User: The target is a tetratricopeptide repeat protein from Brachyspira murdochii: NKDLKIDPNHIKSYNNRGMIKYDMVFFEDAIKDYDRAIELDNNYFEAYFNRANAEYSLKMYKEALKDYKKALELDTTNNTVIENIKNIEDELDLK

The starting nanobody, numbered sequentially, is: QVQLQESGGGLVQAGGSLRLSCTVSGRTFSDYAVGWFRQAAGKGREFVAAMLWKDGYSYHTDSVKGRFTISKDSAKNTMYLQMNSLKPEDTAVYYCAHRVPNRGGYAPEDSLNWGQGTQVTVSS

A model of the two together, with the target as the first chain:
């Protein structure tokens, strides 16, 4: 990623492509697009939240939890993220 | 209950064009992506193209990029697939698909709503 161009529309395009892939049930491919969006902007709330959703759908619960917790750091009052964290922690019996 | 209806298939010569339509009945398309898949005889369904309904952002698989264009008419609750420069390998039943919303990101394999399909046959 040494030559990456920082362009808000470019970053959003990776996230949007991931969302299409996620909605079409291509979860692993969606994660690759979200990875790219996060690489370009490591404070991109939507990409972390969306990657967590895709990881959750693949039953990658520890990875999803990590990404939801990062999303919560970026938007500390997001009720959906808080609830998703609680649900995963209950699933994993961590709390 | 959401039902999807494809139309516009048919027989066409190689190099020709067809325009497929997908109309939802019972309700409008949601904020989720809507897409086209196809299934050739003896093969599994494969992704062709999809769009995010709200903003119109679209994505096409490499084999149809530049030849197929996905679009919408929100007033008619209809998605289109314009297919140009058709090849015999594009012969398939084409299906419209729309994601059923779920909570928490979990999406079982059966969460896509599927239409009945429309046959596209491209002769050499």
């Amino acid at each position: 990623n040494k030559d990456l161009k920082i362009d808000p529309n470019h970053i959003k395009s990776y996230n949007n492509r991931g969302m299409i892939k996620y909605d079409m049930v291509f979860f692993e491919d969606a994660i690759k697009d979200y990875d790219r969006a996060i690489e370009l902007d490591n404070n991109y709330f939507e990409a972390y939240f969306n990657r967590a959703n895709a990881e959750y759908s693949l039953k990658m619960y520890k990875e999803a939890l990590k990404d939801y917790k990062k999303a919560l750091e970026l938007d500390t009052t997001n009720n959906t993220v808080i609830e998703n964290i609680k649900n995963i922690e209950d699933e994993l019996d961590l709390k | 209950q959401v039902q999807l209806q494809e139309s516009g298939g048919g027989l066409v010569q190689a190099g020709g064009s067809l325009r497929l339509s997908c109309t939802v009945s019972g309700r409008t398309f949601s904020d989720y992506a809507v897409g086209w898949f196809r299934q050739a005889a003896g093969k599994g369904r494969e992704f062709v193209a999809a769009m995010l309904w709200k903003d119109g952002y679209s994505y096409h698989t490499d084999s149809v990029k530049g030849r197929f264009t996905i679009s919408k008419d929100s007033a008619k609750n209809t998605m289109y697939l314009q297919m140009n420069s058709l090849k015999p390998e594009d012969t398939a039943v084409y299906y419209c698909a729309h994601r059923v919303p779920n909570r928490g990101g979990y999406a079982p394999e059966d969460s896509l709503n599927w239409g009945q399909g429309t046959q596209v046959t491209v002769s050499s």

Expert: Every structure and binding outcome here is a computed prediction, not a measurement.

User: How does binding shift with the binder swaps Y to K at position 57 and Y to N at position 59?

Expert: Downward, in the prediction, so the parent sequence stays. These CDR2 tyrosines cover target N16, R17, I20 and K21. The variant docks differently: K57 forms a salt bridge with target D29, while N59 meets F26 and hydrogen-bonds to V25's backbone. These contacts apparently cannot replace the broad aromatic packing.

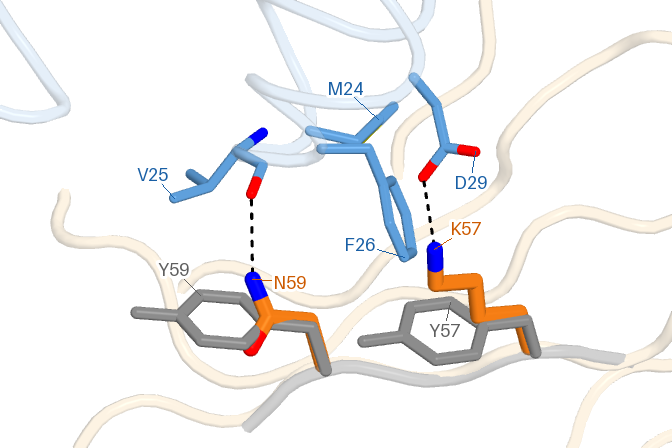
Y to K at position 57 and Y to N at position 59 near target V25, F26 and D29, with old side chains gray, new orange and target blue. Dashes in these pictures mark polar contacts in a single prediction; the description keeps to bonds found in a majority of the models.

User: Are R to A at position 99 and Y to E at position 106 a gain or a loss?

Expert: Seemingly a wash for predicted binding; the parent sequence stays. In CDR3, A99 gives up arginine's salt bridge to target D23. E106 keeps tyrosine's contact with target Y56 and pairs with target K59, while binder R103 gains contacts, perhaps compensating.

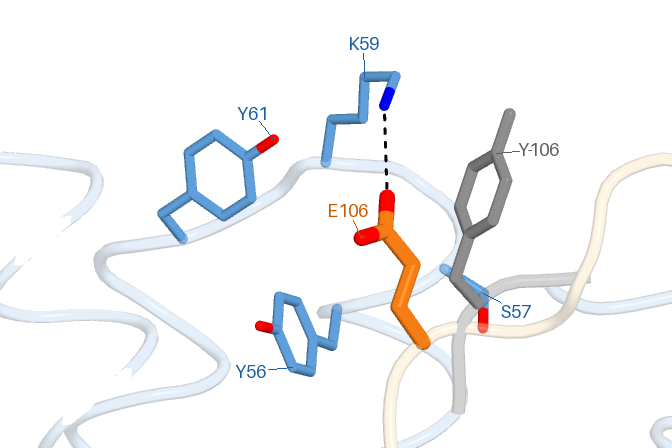
Y to E at position 106, beside target Y56 and K59.

User: I'm considering ordering R to E at position 99 with Y to N at position 106. Better or worse than the parent sequence?

Expert: Worse, as modelled, so neither is kept. E99 puts a negative charge beside target D23, probably repelling it. N106 loses target Y56 and only grazes S57.

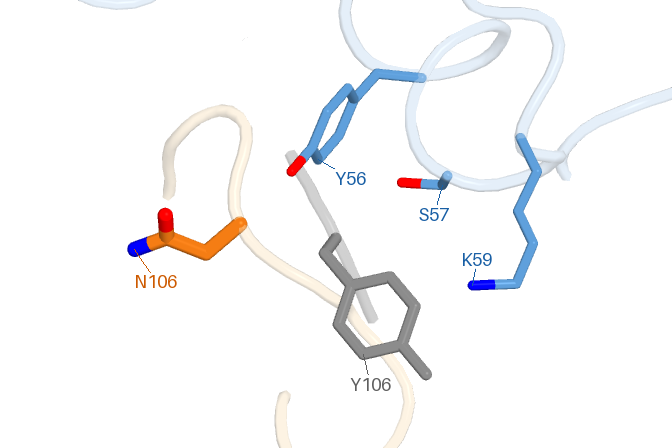
Y to N at position 106, near target Y56 and S57.

User: Is binding preserved, improved or reduced after G to P at position 105 and S to T at position 111?

Expert: Predicted binding is preserved, and the parent sequence stays. Proline, which lacks a backbone NH, trades glycine's hydrogen bonds to target Y22 and S57 for packing against Y56, Y68 and N84, apparently an even exchange. T111, like serine, only brushes target V25.

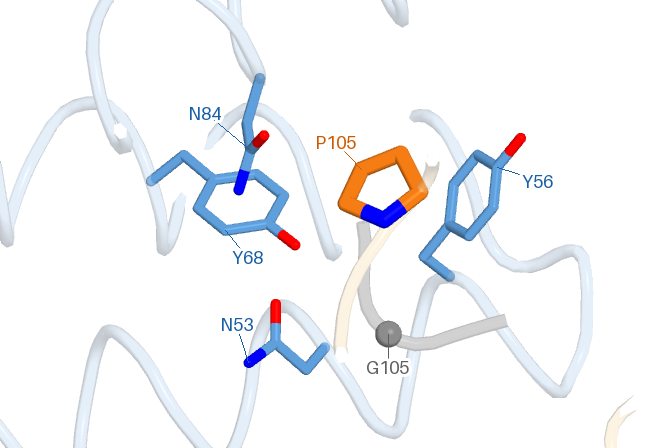
G to P at position 105, among target Y56, Y68 and N84.

User: Do G to M at position 35 and R to N at position 103 weaken or strengthen the association?

Expert: They are predicted to weaken it greatly and are dropped. No reliable pose emerges. G35, in CDR1, lies just within reach of target M24, so methionine may crowd it. R103 has no consistent target contact to lose.

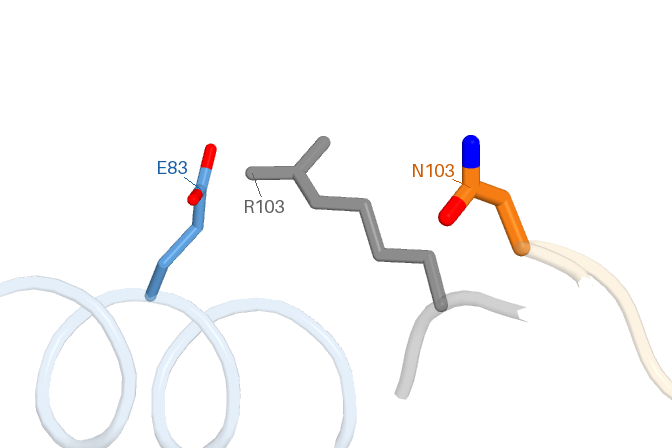
R to N at position 103, overlaid on the parent sequence's pose near target E83.

User: How does binding shift with L to I at position 52 and R to S at position 99?

Expert: Computed binding falls, so the parent sequence stays. Leucine in CDR2 touches target N16, M19 and I20; isoleucine, branching nearer the backbone, reaches only I20. S99 loses the salt bridge to target D23. Binder N102 and R103 gain contacts, but A33, F47 and Y59 lose some.

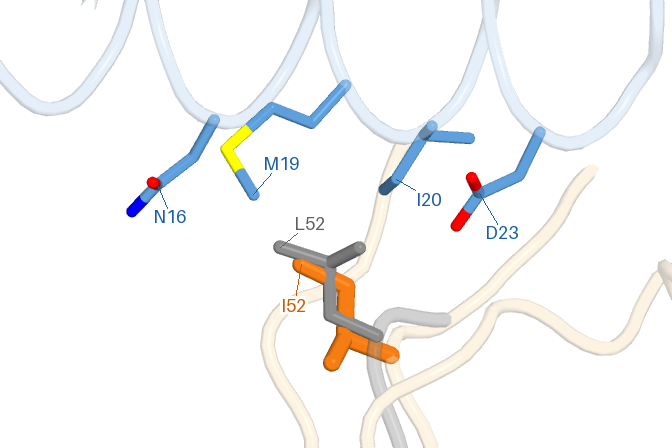
L to I at position 52, beside target N16, M19 and I20.

User: Gain or loss for G to H at position 35 with L to W at position 112?

Expert: A large predicted loss, so both are discarded. The variant has no dependable pose. Both original residues border target M24, and L112, in CDR3, also rests on target V25. Two bulky rings may overfill that space.

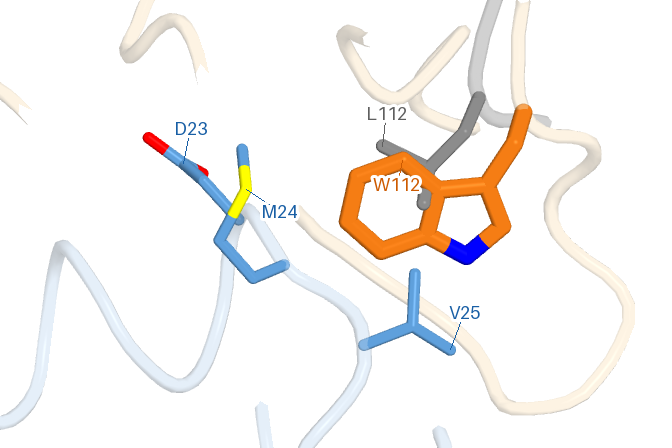
L to W at position 112, overlaid on the parent sequence's pose near target M24 and V25.

User: Would Y to S at position 57 with R to W at position 99 bind better or worse?

Expert: Worse, by prediction; the parent sequence stays. Serine removes the ring lying against target N16, R17 and I20, and tryptophan cannot form a salt bridge with D23. With the pose uncertain, either could be responsible.

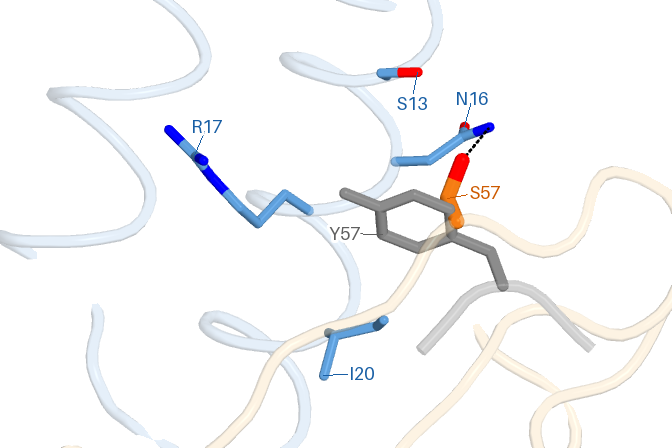
Y to S at position 57, near target N16, R17 and I20.

User: Is binding preserved after Y to R at position 57 and Y to H at position 106?

Expert: It is sharply reduced in the prediction, and neither is kept. No trustworthy pose appears. Arginine might repel target R17, while histidine offers target Y56 a smaller ring than tyrosine does.

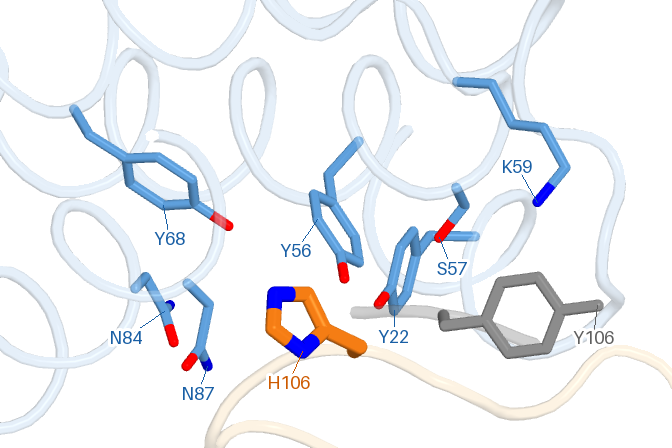
Y to H at position 106, near target Y56, S57 and K59.

User: Do L to T at position 52 and L to S at position 112 weaken or strengthen the association?

Expert: They weaken the modelled association severely, so the parent sequence stays. The pose becomes uncertain. Small polar side chains probably cannot replace the leucines covering target M19 and I20 on one side and M24 and V25 on the other.

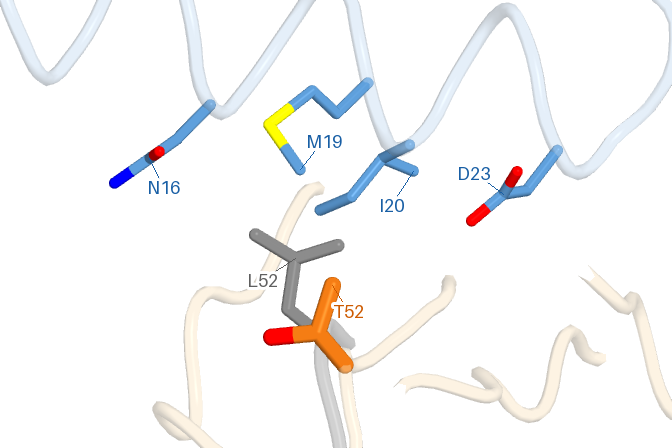
L to T at position 52, overlaid on the parent sequence's pose near target M19 and I20.

User: How does binding shift with Y to M at position 59 and D to I at position 110?

Expert: Upward, as predicted, and this becomes the parent sequence. Flexible M59 keeps tyrosine's contacts with target R17, I20 and K21. In CDR3, D110 has no stable contact, whereas I110 skims target Y22 and V25. Removing a charge near that hydrophobic patch may help, but the contacts alone hardly explain the gain, as binder F47 and R99 lose some packing.

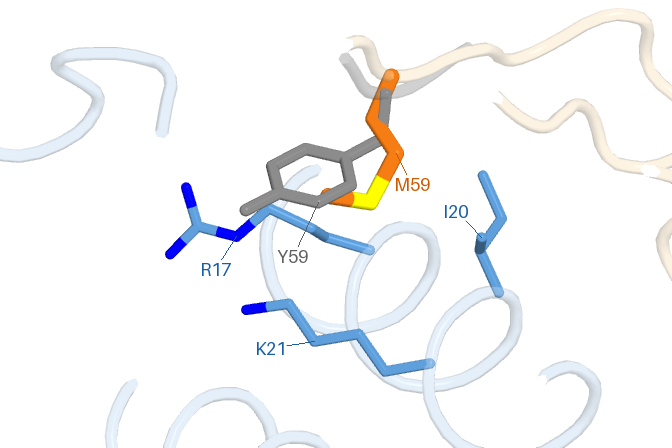
Y to M at position 59, against target R17, I20 and K21.

User: Are P to L at position 108 and I to F at position 110 a gain or a loss?

Expert: A predicted gain, and both join the parent sequence. Proline only grazes target S57; L108 hydrogen-bonds to it through the backbone and presses against N53 and Y56. F110 turns a light touch into packing against target Y22, D23, V25 and F27. Both plausibly contribute by burying more surface.

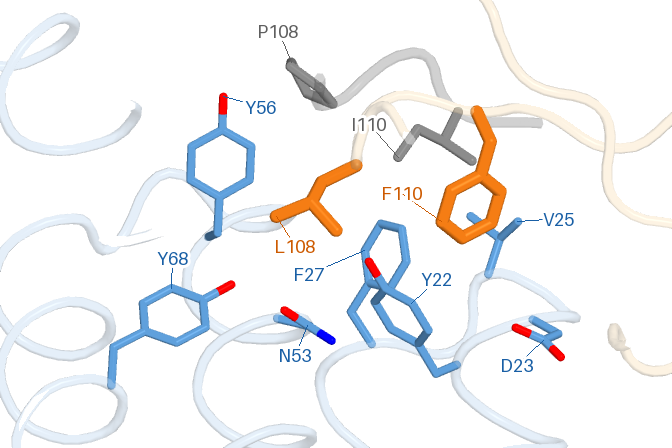
P to L at position 108 and I to F at position 110, among target Y22, V25, F27, N53 and Y56.

User: What about ordering G to S at position 35 with F to W at position 110: better or worse?

Expert: Far worse in computed binding, so neither is kept. The pose moves, neither new residue holds onto the target, and binder Y32 and A33 lose target D23. Tryptophan may be too large, or position 35 may have no room for a side chain.

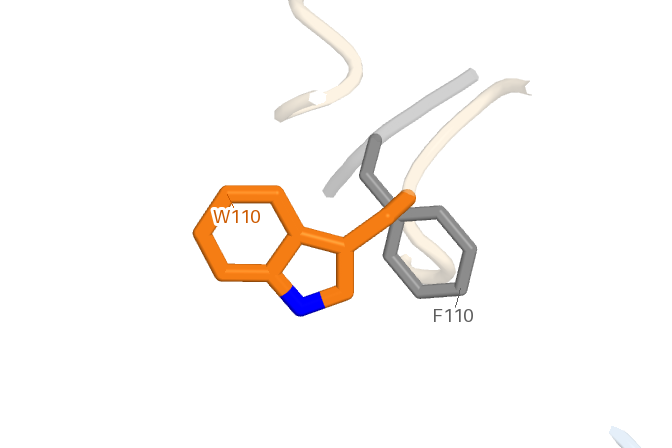
F to W at position 110, with no target residue close enough to draw.

User: Is binding preserved, improved or reduced after S to N at position 58 and R to T at position 99?

Expert: Predicted binding is greatly reduced; the parent sequence stays. N58, in CDR2, skims target I20 as serine does. T99 trades the salt bridge to target D23 for a hydrogen bond to its backbone, and binder M59 loses target R17. The missing charge pair may matter, here without the new contacts that accompany alanine at 99.

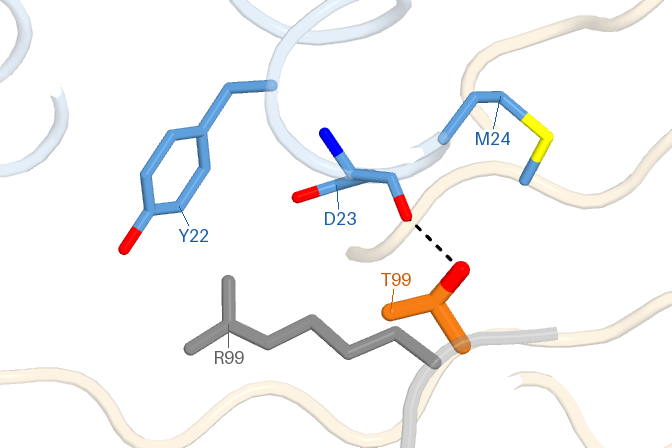
R to T at position 99, beside target Y22, D23 and M24.

User: Do L to F at position 52 and Y to Q at position 57 weaken or strengthen the association?

Expert: They weaken it in the model and are dropped. F52 keeps target M19 and I20 but loses N16. Q57 hydrogen-bonds to target N16 but gives up R17 and I20, and binder M59 also loses R17. One hydrogen bond seems a poor return for that packing.

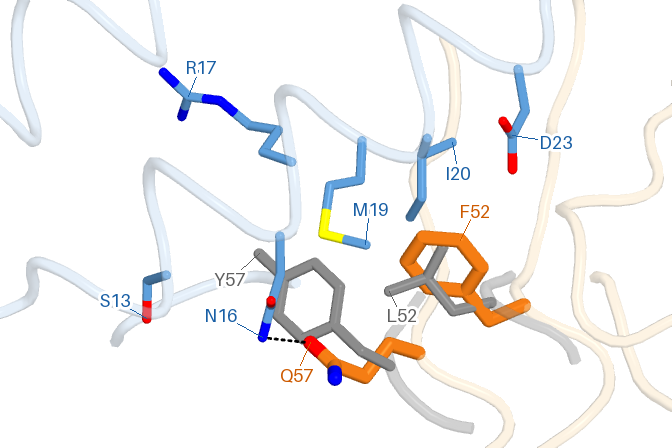
L to F at position 52 and Y to Q at position 57, near target N16, R17, M19 and I20.

User: How does binding shift with F to D at position 110 and L to G at position 112?

Expert: Steeply downward, as predicted, so the parent sequence stays. No convincing pose remains. The swaps strip hydrophobic cover from target Y22, M24, V25 and F27, and aspartate may repel target D23.

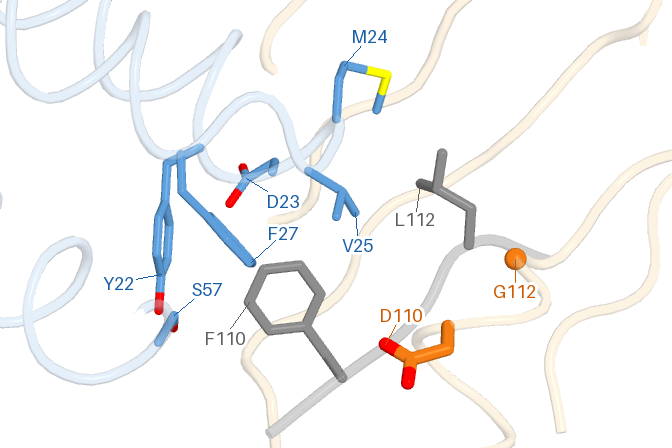
F to D at position 110 and L to G at position 112, overlaid on the parent sequence's pose near target D23, M24, V25 and F27.

User: Which design is best overall?

Expert: The one with M59, L108 and F110, which has a confidently modelled interface and far better predicted binding than the start: QVQLQESGGGLVQAGGSLRLSCTVSGRTFSDYAVGWFRQAAGKGREFVAAMLWKDGYSMHTDSVKGRFTISKDSAKNTMYLQMNSLKPEDTAVYYCAHRVPNRGGYALEFSLNWGQGTQVTVSS

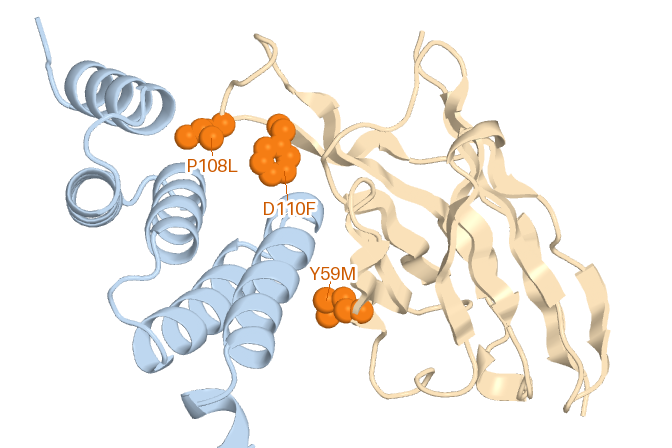
The final complex, with the target pale blue, the binder pale orange and changed side chains as orange spheres.

User: What does this target want from a binder?

Expert: The predictions favor hydrophobic cover over target residues 16 to 27. Binder L52, Y57 and M59 supply aliphatic and aromatic packing around target I20. Framework F37 and F47 meet target F26, while F37, A50 and L112 surround M24. Target D23 takes a backbone hydrogen bond from binder A33 and a salt bridge from R99. Binder F110 lays a ring against target Y22, V25 and F27, and L108 reaches N53 and Y56. Binder E109 sits near target E91, a possible repulsion left untested.

Because swaps come in pairs, individual effects remain inferences. Still, the predictions favor keeping glycine at binder position 35 and tyrosine at 57, and avoiding a negative charge at 99, small polar or glycine replacements at 52 and 112, and tryptophan at 110 or 112.